The starting design is a helical minibinder of 94 residues that lies against strands and loops of its target, a Ca-activated chloride channel family protein from Pseudomonadota. All structures and binding effects described here come from computation, not measurement.

Target sequence: MASQPIEVTEPEVTVAAPAQVRIGDPIPVTWTGTVSGNDYVTIVPLGTAEGTRESHFRVRDKQEDTLSAPSQTGLYEVRYVLDEGDRTLARTQVEVLAEDAALQSGATLEAPERAAAGSTVEIGWSVAERSADQRITIARADQAIFTWASAVKIEGEGPVSLTLPDDPGAYEIRFLDLTAQDVLARKTIAVE

Starting binder sequence: QSLIERLVEKLIKALEEMAEYVLAGKDNKRIYKTIENARRYAEKGFYKRVMRKADFVLMMLLEIAGEDPDLDVTDFEILIKELFEEVREEIKNQ

The two are predicted to dock like this:
Amino acid sequence: MASQPIEVTEPEVTVAAPAQVRIGDPIPVTWTGTVSGNDYVTIVPLGTAEGTRESHFRVRDKQEDTLSAPSQTGLYEVRYVLDEGDRTLARTQVEVLAEDAALQSGATLEAPERAAAGSTVEIGWSVAERSADQRITIARADQAIFTWASAVKIEGEGPVSLTLPDDPGAYEIRFLDLTAQDVLARKTIAVE
Amino acid sequence: QSLIERLVEKLIKALEEMAEYVLAGKDNKRIYKTIENARRYAEKGFYKRVMRKADFVLMMLLEIAGEDPDLDVTDFEILIKELFEEVREEIKNQ
Repeated sequence: MASQPIEVTEPEVTVAAPAQVRIGDPIPVTWTGTVSGNDYVTIVPLGTAEGTRESHFRVRDKQEDTLSAPSQTGLYEVRYVLDEGDRTLARTQVEVLAEDAALQSGATLEAPERAAAGSTVEIGWSVAERSADQRITIARADQAIFTWASAVKIEGEGPVSLTLPDDPGAYEIRFLDLTAQDVLARKTIAVE
Repeated sequence: QSLIERLVEKLIKALEEMAEYVLAGKDNKRIYKTIENARRYAEKGFYKRVMRKADFVLMMLLEIAGEDPDLDVTDFEILIKELFEEVREEIKNQ
């Protein structure tokens, strides 16, 4: 069924935030169409009743500010809320992921699920955007992101050859961007 | 000053001292900017971001030090890794 045009409503407000963040990370928020400097931006679990105010900031005369990501994973909503009457004028969804989760970046890894200790395997990769320093590394699954047993800097196109550690165990292949200082993709591999 | 704040300050300071030793006056804007960003995150209470920045700085300094046999970073590495563990444990307790 065709719909009828709707009459003019209140000024358009927009709010934007990253689609994914990790627990404890800063969430940069931008907005347009500020109605009142006393309006606020908050983040609440998806589906939370309107008018609920948790972690927040007032918009004032700014165009951007930062929220702290919640401490529990899940789907959340960033809301721009009119101070008078607590009416939400704009919203955007944010997924809060576990610490060190790879964020959606369009990057992929192709690697075996298991391989022999000390062997060399070919690792396929793709990424939406190259940077000056991207590496494919292997580390024990519980090691910090920028710690590795071995690493290969991506210099051109096509798969990289990565030599696996001599110690068997649970490892992780990580696609890192050292320019952005972040992880683009990660995949477990059993070294046997 | 809370325990997490004290531990994070010690960690950042140890990284600054290691950087001064390893770089020995050579310019490395990426390392110093990363330390500065860690300090800003610490001031705002984003301790997991501090840990990621610290991890990056330590990796960079270890790579540089590994190319110079006259540099001995053993004491720095031990101290910083102990601080990593202490900060990680305190973050879990928050």

The binder's third helix supplies most of the contacts. Its Phe56 and Met59 meet a hydrophobic patch formed by target Phe146, Trp148 and Leu178, with charged binder residues on either side. From the second helix, Thr34 reaches target Gln181, while Tyr41 and the loop residue Phe46 rest against target Pro26.

The first trial puts serine in place of binder Phe56, which packs against target Phe146, Leu178 and Gln181. Basically, the change pushes predicted binding sharply downward. No reliable pose emerges, probably because serine is too small and polar to cover the patch.

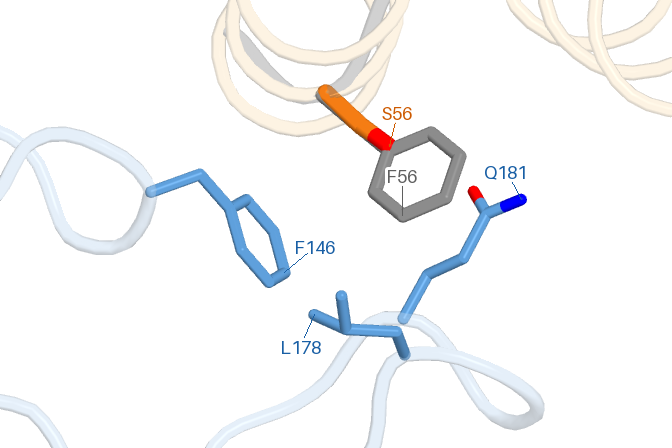
Serine (orange) in place of Phe56 (gray), overlaid on the earlier pose, with target Phe146, Leu178 and Gln181 (blue). Dashes in these pictures mark polar contacts in a single prediction; the text follows the consensus of the predictions, so the two can differ.

Next comes histidine in place of binder Thr34, a hydrogen-bond partner of target Gln181. The binder bearing it is predicted to stick far worse than the incumbent, the best design so far. Its placement becomes uncertain, suggesting that the ring fits poorly where threonine sits.

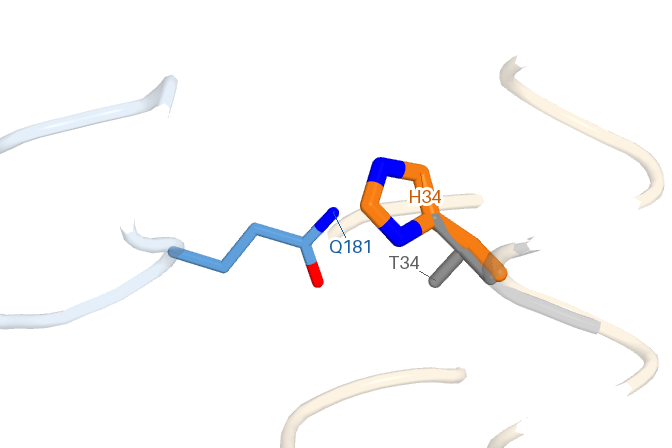
Histidine in place of Thr34, overlaid on the earlier pose, with target Gln181.

Arginine in place of binder Phe56 again removes the ring lying against target Phe146, Leu178 and Gln181. Binding-wise, the variant is predicted to be severely impaired. It finds no convincing pose, and the likely cause is the cost of burying a charge against a nonpolar surface.

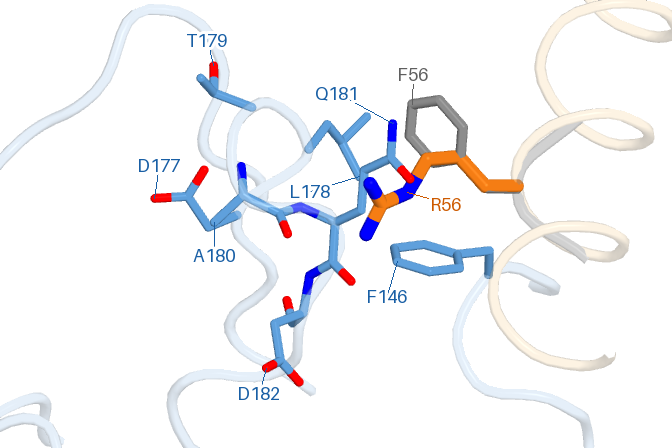
Arginine in place of Phe56, overlaid on the earlier pose, with target residues including Phe146, Leu178 and Gln181.

Isoleucine in place of binder Phe56 presents a branched side chain to the same patch. This moves predicted binding essentially nowhere, and the incumbent stays. Isoleucine touches target Phe146 and Gln181 but not Leu178. Binder Asp55 and Met59 gain contact with target Thr147, while the former loses its hydrogen bonds to the target backbone and the latter leaves Leu178. Hydrophobic bulk appears to matter more here than aromaticity.

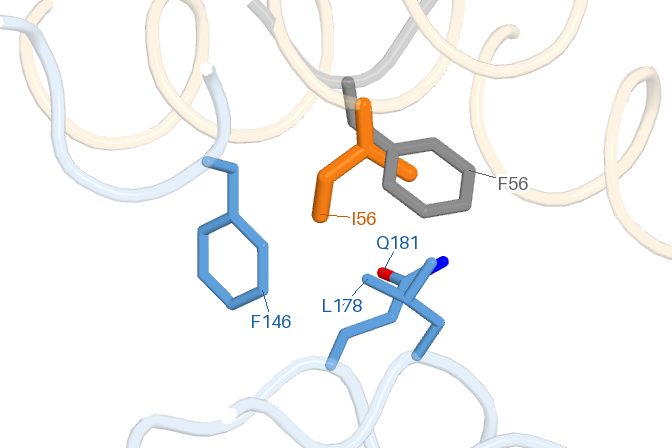
Isoleucine in place of Phe56, with target Phe146, Leu178 and Gln181.

The next trial sets asparagine in place of binder Arg30, which only grazes target Asp133, Leu178 and Gln181 from the second helix. This binder is expected to stick worse than the incumbent. Its pose is unresolved, a result that such faint original contacts do not explain.

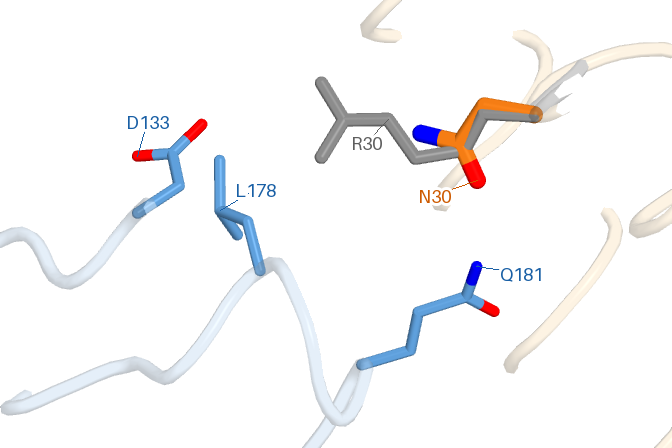
Asparagine in place of Arg30, overlaid on the earlier pose, with target Asp133, Leu178 and Gln181.

Glutamine in place of binder Glu63 neutralizes a third-helix residue that forms a salt bridge with target Arg135. Computed binding is greatly impaired, and the binder cannot be placed with confidence. Since glutamine has nearly the shape of glutamate, the missing charge is probably responsible.

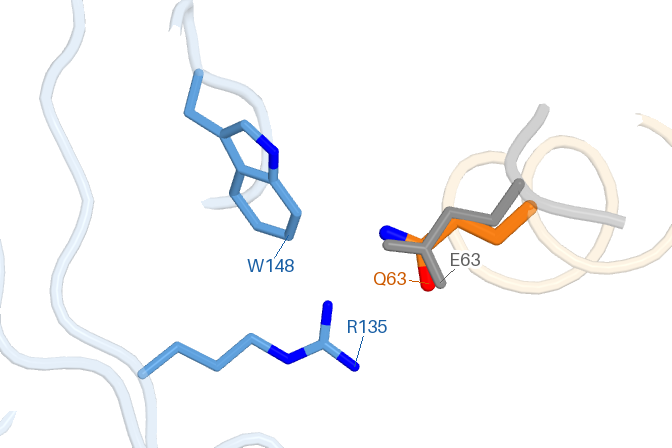
Glutamine in place of Glu63, with target Arg135 and Trp148.

Aspartate in place of binder Arg52 reverses a charge on the third helix, where arginine forms salt bridges with target Asp100 and Asp182 and lies close to target Arg22. Basically, the change pushes predicted binding far upward, and the variant becomes the incumbent. Asp52 merely brushes target Phe146. Binder Tyr41 gains a hydrogen bond to target Asp25, and binder Phe46 shifts from target Asp25, Pro26 and Ser68 to Ile23 and Gly24. Removing a long, positive side chain near Arg22 may let the binder settle in a way that outweighs the lost salt bridges.

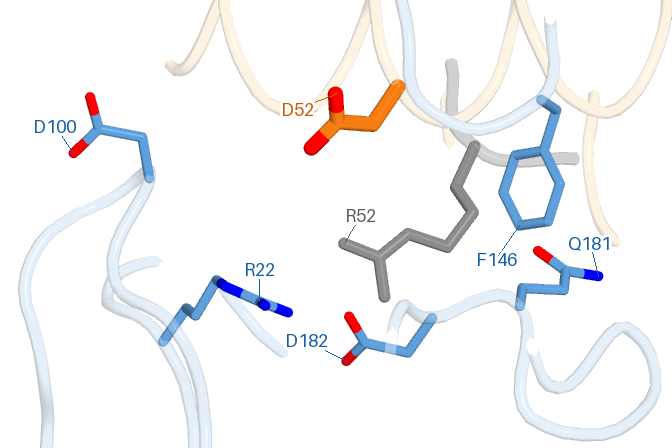
Aspartate in place of Arg52, with target Arg22, Asp100, Phe146, Gln181 and Asp182.

Tyrosine then goes in place of binder Lys48, which now packs against target Glu99 and Asp100, making a backbone hydrogen bond to the first and a salt bridge to the second. The binder bearing tyrosine is predicted to stick far worse than the incumbent. Only packing against Glu99 survives, and binder Arg49 also loses its backbone hydrogen bond to that residue. This acidic loop seems to favor a flexible, positive partner.

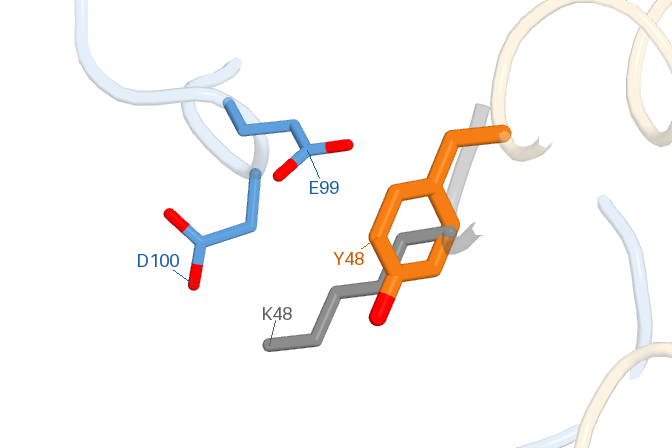
Tyrosine in place of Lys48, with target Glu99 and Asp100.

Isoleucine in place of binder Met59 alters a side chain that spans target Phe146, Trp148 and Leu178. Binding-wise, the modelled variant is heavily impaired. Isoleucine reaches only Trp148, and the backbone bond from binder Arg49 to target Glu99 again disappears. Methionine's length and flexibility probably let it cover a surface that a shorter, branched residue cannot.

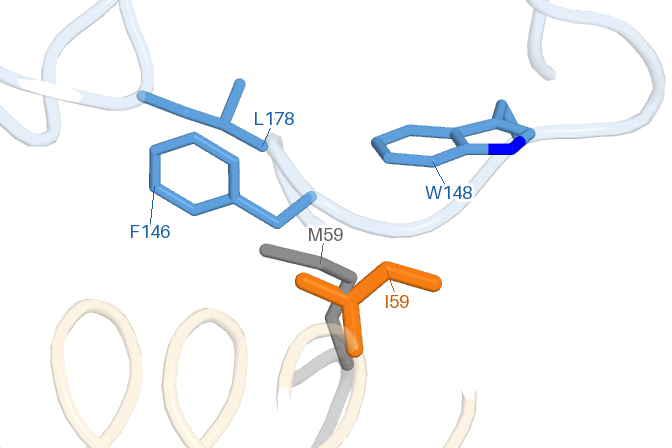
Isoleucine in place of Met59, with target Phe146, Trp148 and Leu178.

Threonine in place of binder Arg30 revisits the rim of the interface, where arginine now skims target Leu178, Thr179 and Gln181. The change pushes predicted binding upward and is carried forward with Asp52. Threonine makes only glancing contact with Gln181, so the contacts leave unexplained why it helps when asparagine does not.

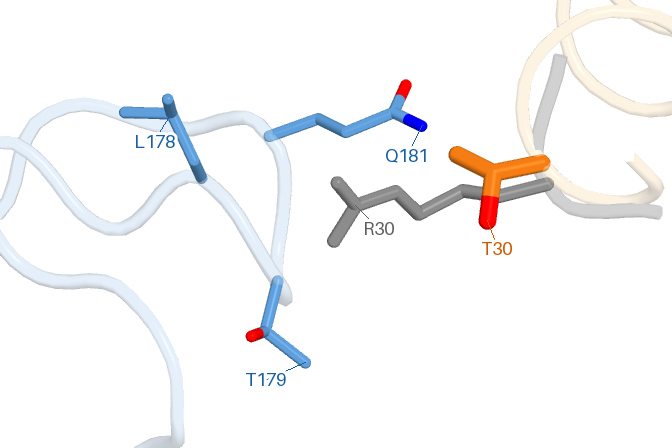
Threonine in place of Arg30, with target Leu178, Thr179 and Gln181.

Glutamate in place of binder Asp55 lengthens a third-helix residue that rests against target Ala144 and Phe146 and hydrogen-bonds to Thr147 and the backbone of Ile145 and Phe146. This binder is computed to stick much less well than the incumbent. Glutamate retains only the Ala144 contact. With the charge unchanged, the extra methylene presumably carries the carboxylate out of register with the loop.

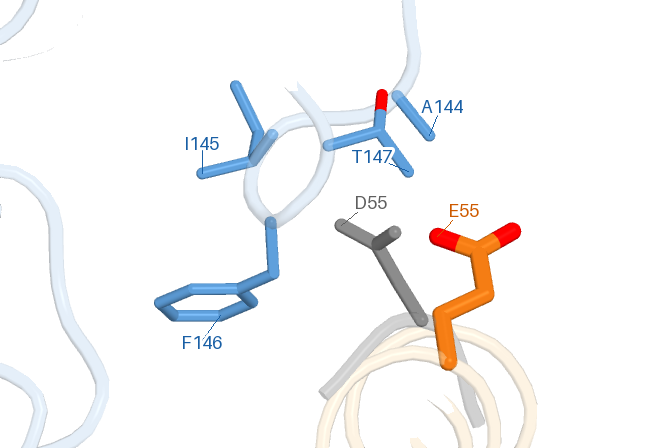
Glutamate in place of Asp55, with target Ala144, Ile145, Phe146 and Thr147.

Methionine in place of binder Asp55 offers that same target loop a nonpolar side chain. Predicted binding is severely impaired, with no dependable pose. Methionine probably cannot stand in for a carboxylate that accepts hydrogen bonds from backbone amides.

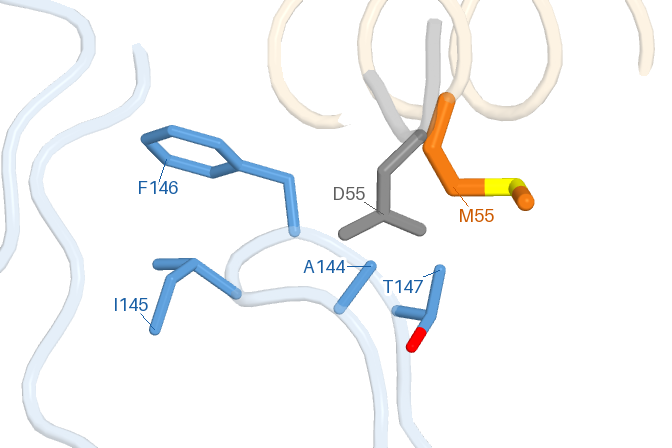
Methionine in place of Asp55, with target Ala144, Ile145, Phe146 and Thr147.

Arginine in place of binder Leu79 changes a fourth-helix position with no lasting target contact. Basically, this moves predicted binding nowhere, and leucine is kept. Arginine likewise makes no steady contact, as befits a site away from the interface.

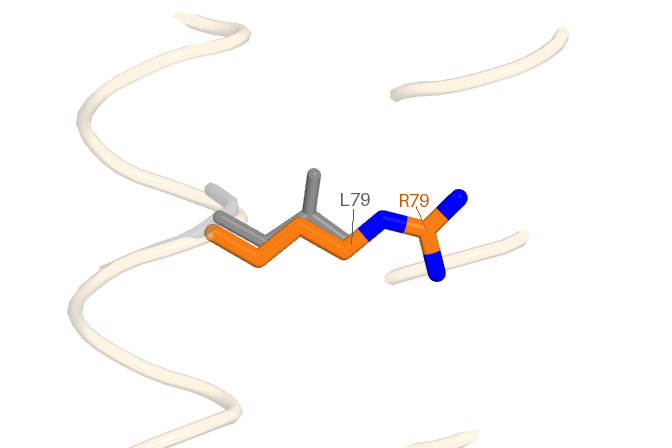
Arginine in place of Leu79, with no target residue near enough to be drawn.

Serine in place of binder Thr34 removes a methyl group from the residue that hydrogen-bonds to target Gln181. The binder bearing serine is predicted to stick far worse than the incumbent. The hydrogen bond persists, so the contacts do not account for the loss. Threonine's particular shape may help orient its hydroxyl or support local packing.

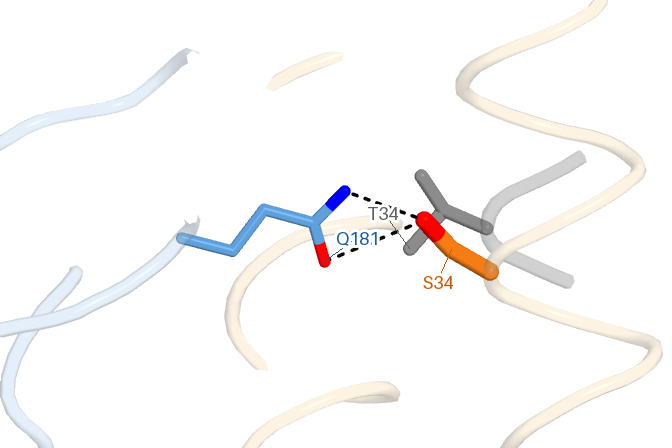
Serine in place of Thr34, with target Gln181.

Histidine in place of binder Asp52 brings a ring to a position in only faint contact with target Phe146. Binding-wise, the variant is predicted to be improved, and it becomes the incumbent. Histidine packs against Phe146 and hydrogen-bonds to the backbone of target Gln181. Being largely neutral, it plausibly adds these contacts without restoring the repulsion from target Arg22.

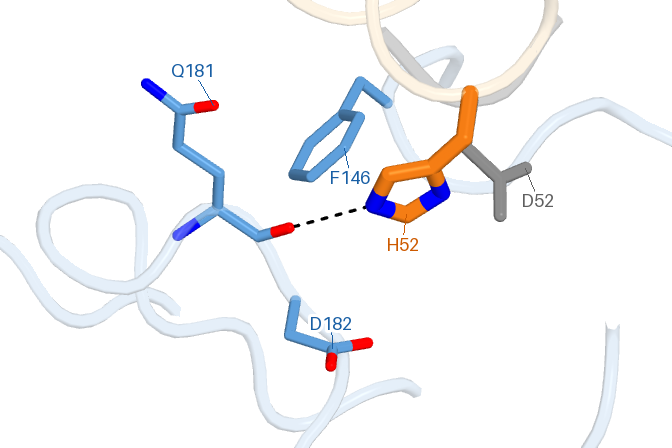
Histidine in place of Asp52, with target Phe146, Gln181 and Asp182.

Tryptophan in place of binder Glu63 exchanges the salt-bridge partner of target Arg135 for a large aromatic group. The change pushes computed binding steeply downward. Tryptophan hardly meets Arg135, and binder Met59 loses contact with target Trp148. As with glutamine, the absence of a negative charge is the likely reason.

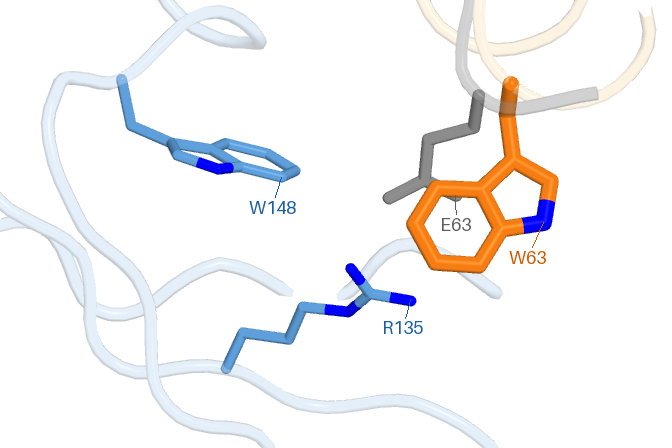
Tryptophan in place of Glu63, with target Arg135 and Trp148.

The best design overall carries threonine in place of Arg30 and histidine in place of Arg52. It is predicted to bind far better than the starting design, and its interface is modelled with confidence.

Final binder sequence: QSLIERLVEKLIKALEEMAEYVLAGKDNKTIYKTIENARRYAEKGFYKRVMHKADFVLMMLLEIAGEDPDLDVTDFEILIKELFEEVREEIKNQ

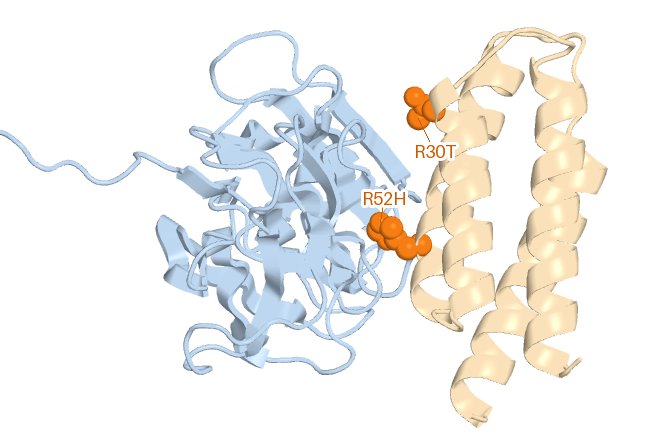
The final complex, with the target pale blue, the binder pale orange and the side chains that differ from the start as orange spheres.

For this target, the predictions favor a helix that covers Phe146, Trp148 and Leu178 with a bulky hydrophobic residue at binder position 56 and a long, flexible one, methionine, at 59. Around these they favor closely matched polar groups on the binder: aspartate at 55 for the backbone of target Ile145 and Phe146, glutamate at 63 for target Arg135, lysine at 48 for target Glu99 and Asp100, and threonine at 34 for target Gln181. Of the residues tried, histidine does best at binder position 52, where it both packs and hydrogen-bonds, and threonine does best at 30, for reasons that remain unclear.

The predictions disfavor arginine at binder position 52 beside target Arg22, a small polar or positive residue at 56, and loss of the charges at 48 and 63. They also caution against seemingly conservative changes at 34, 55 and 59, where the length and shape of a side chain appear to matter as much as its chemical class.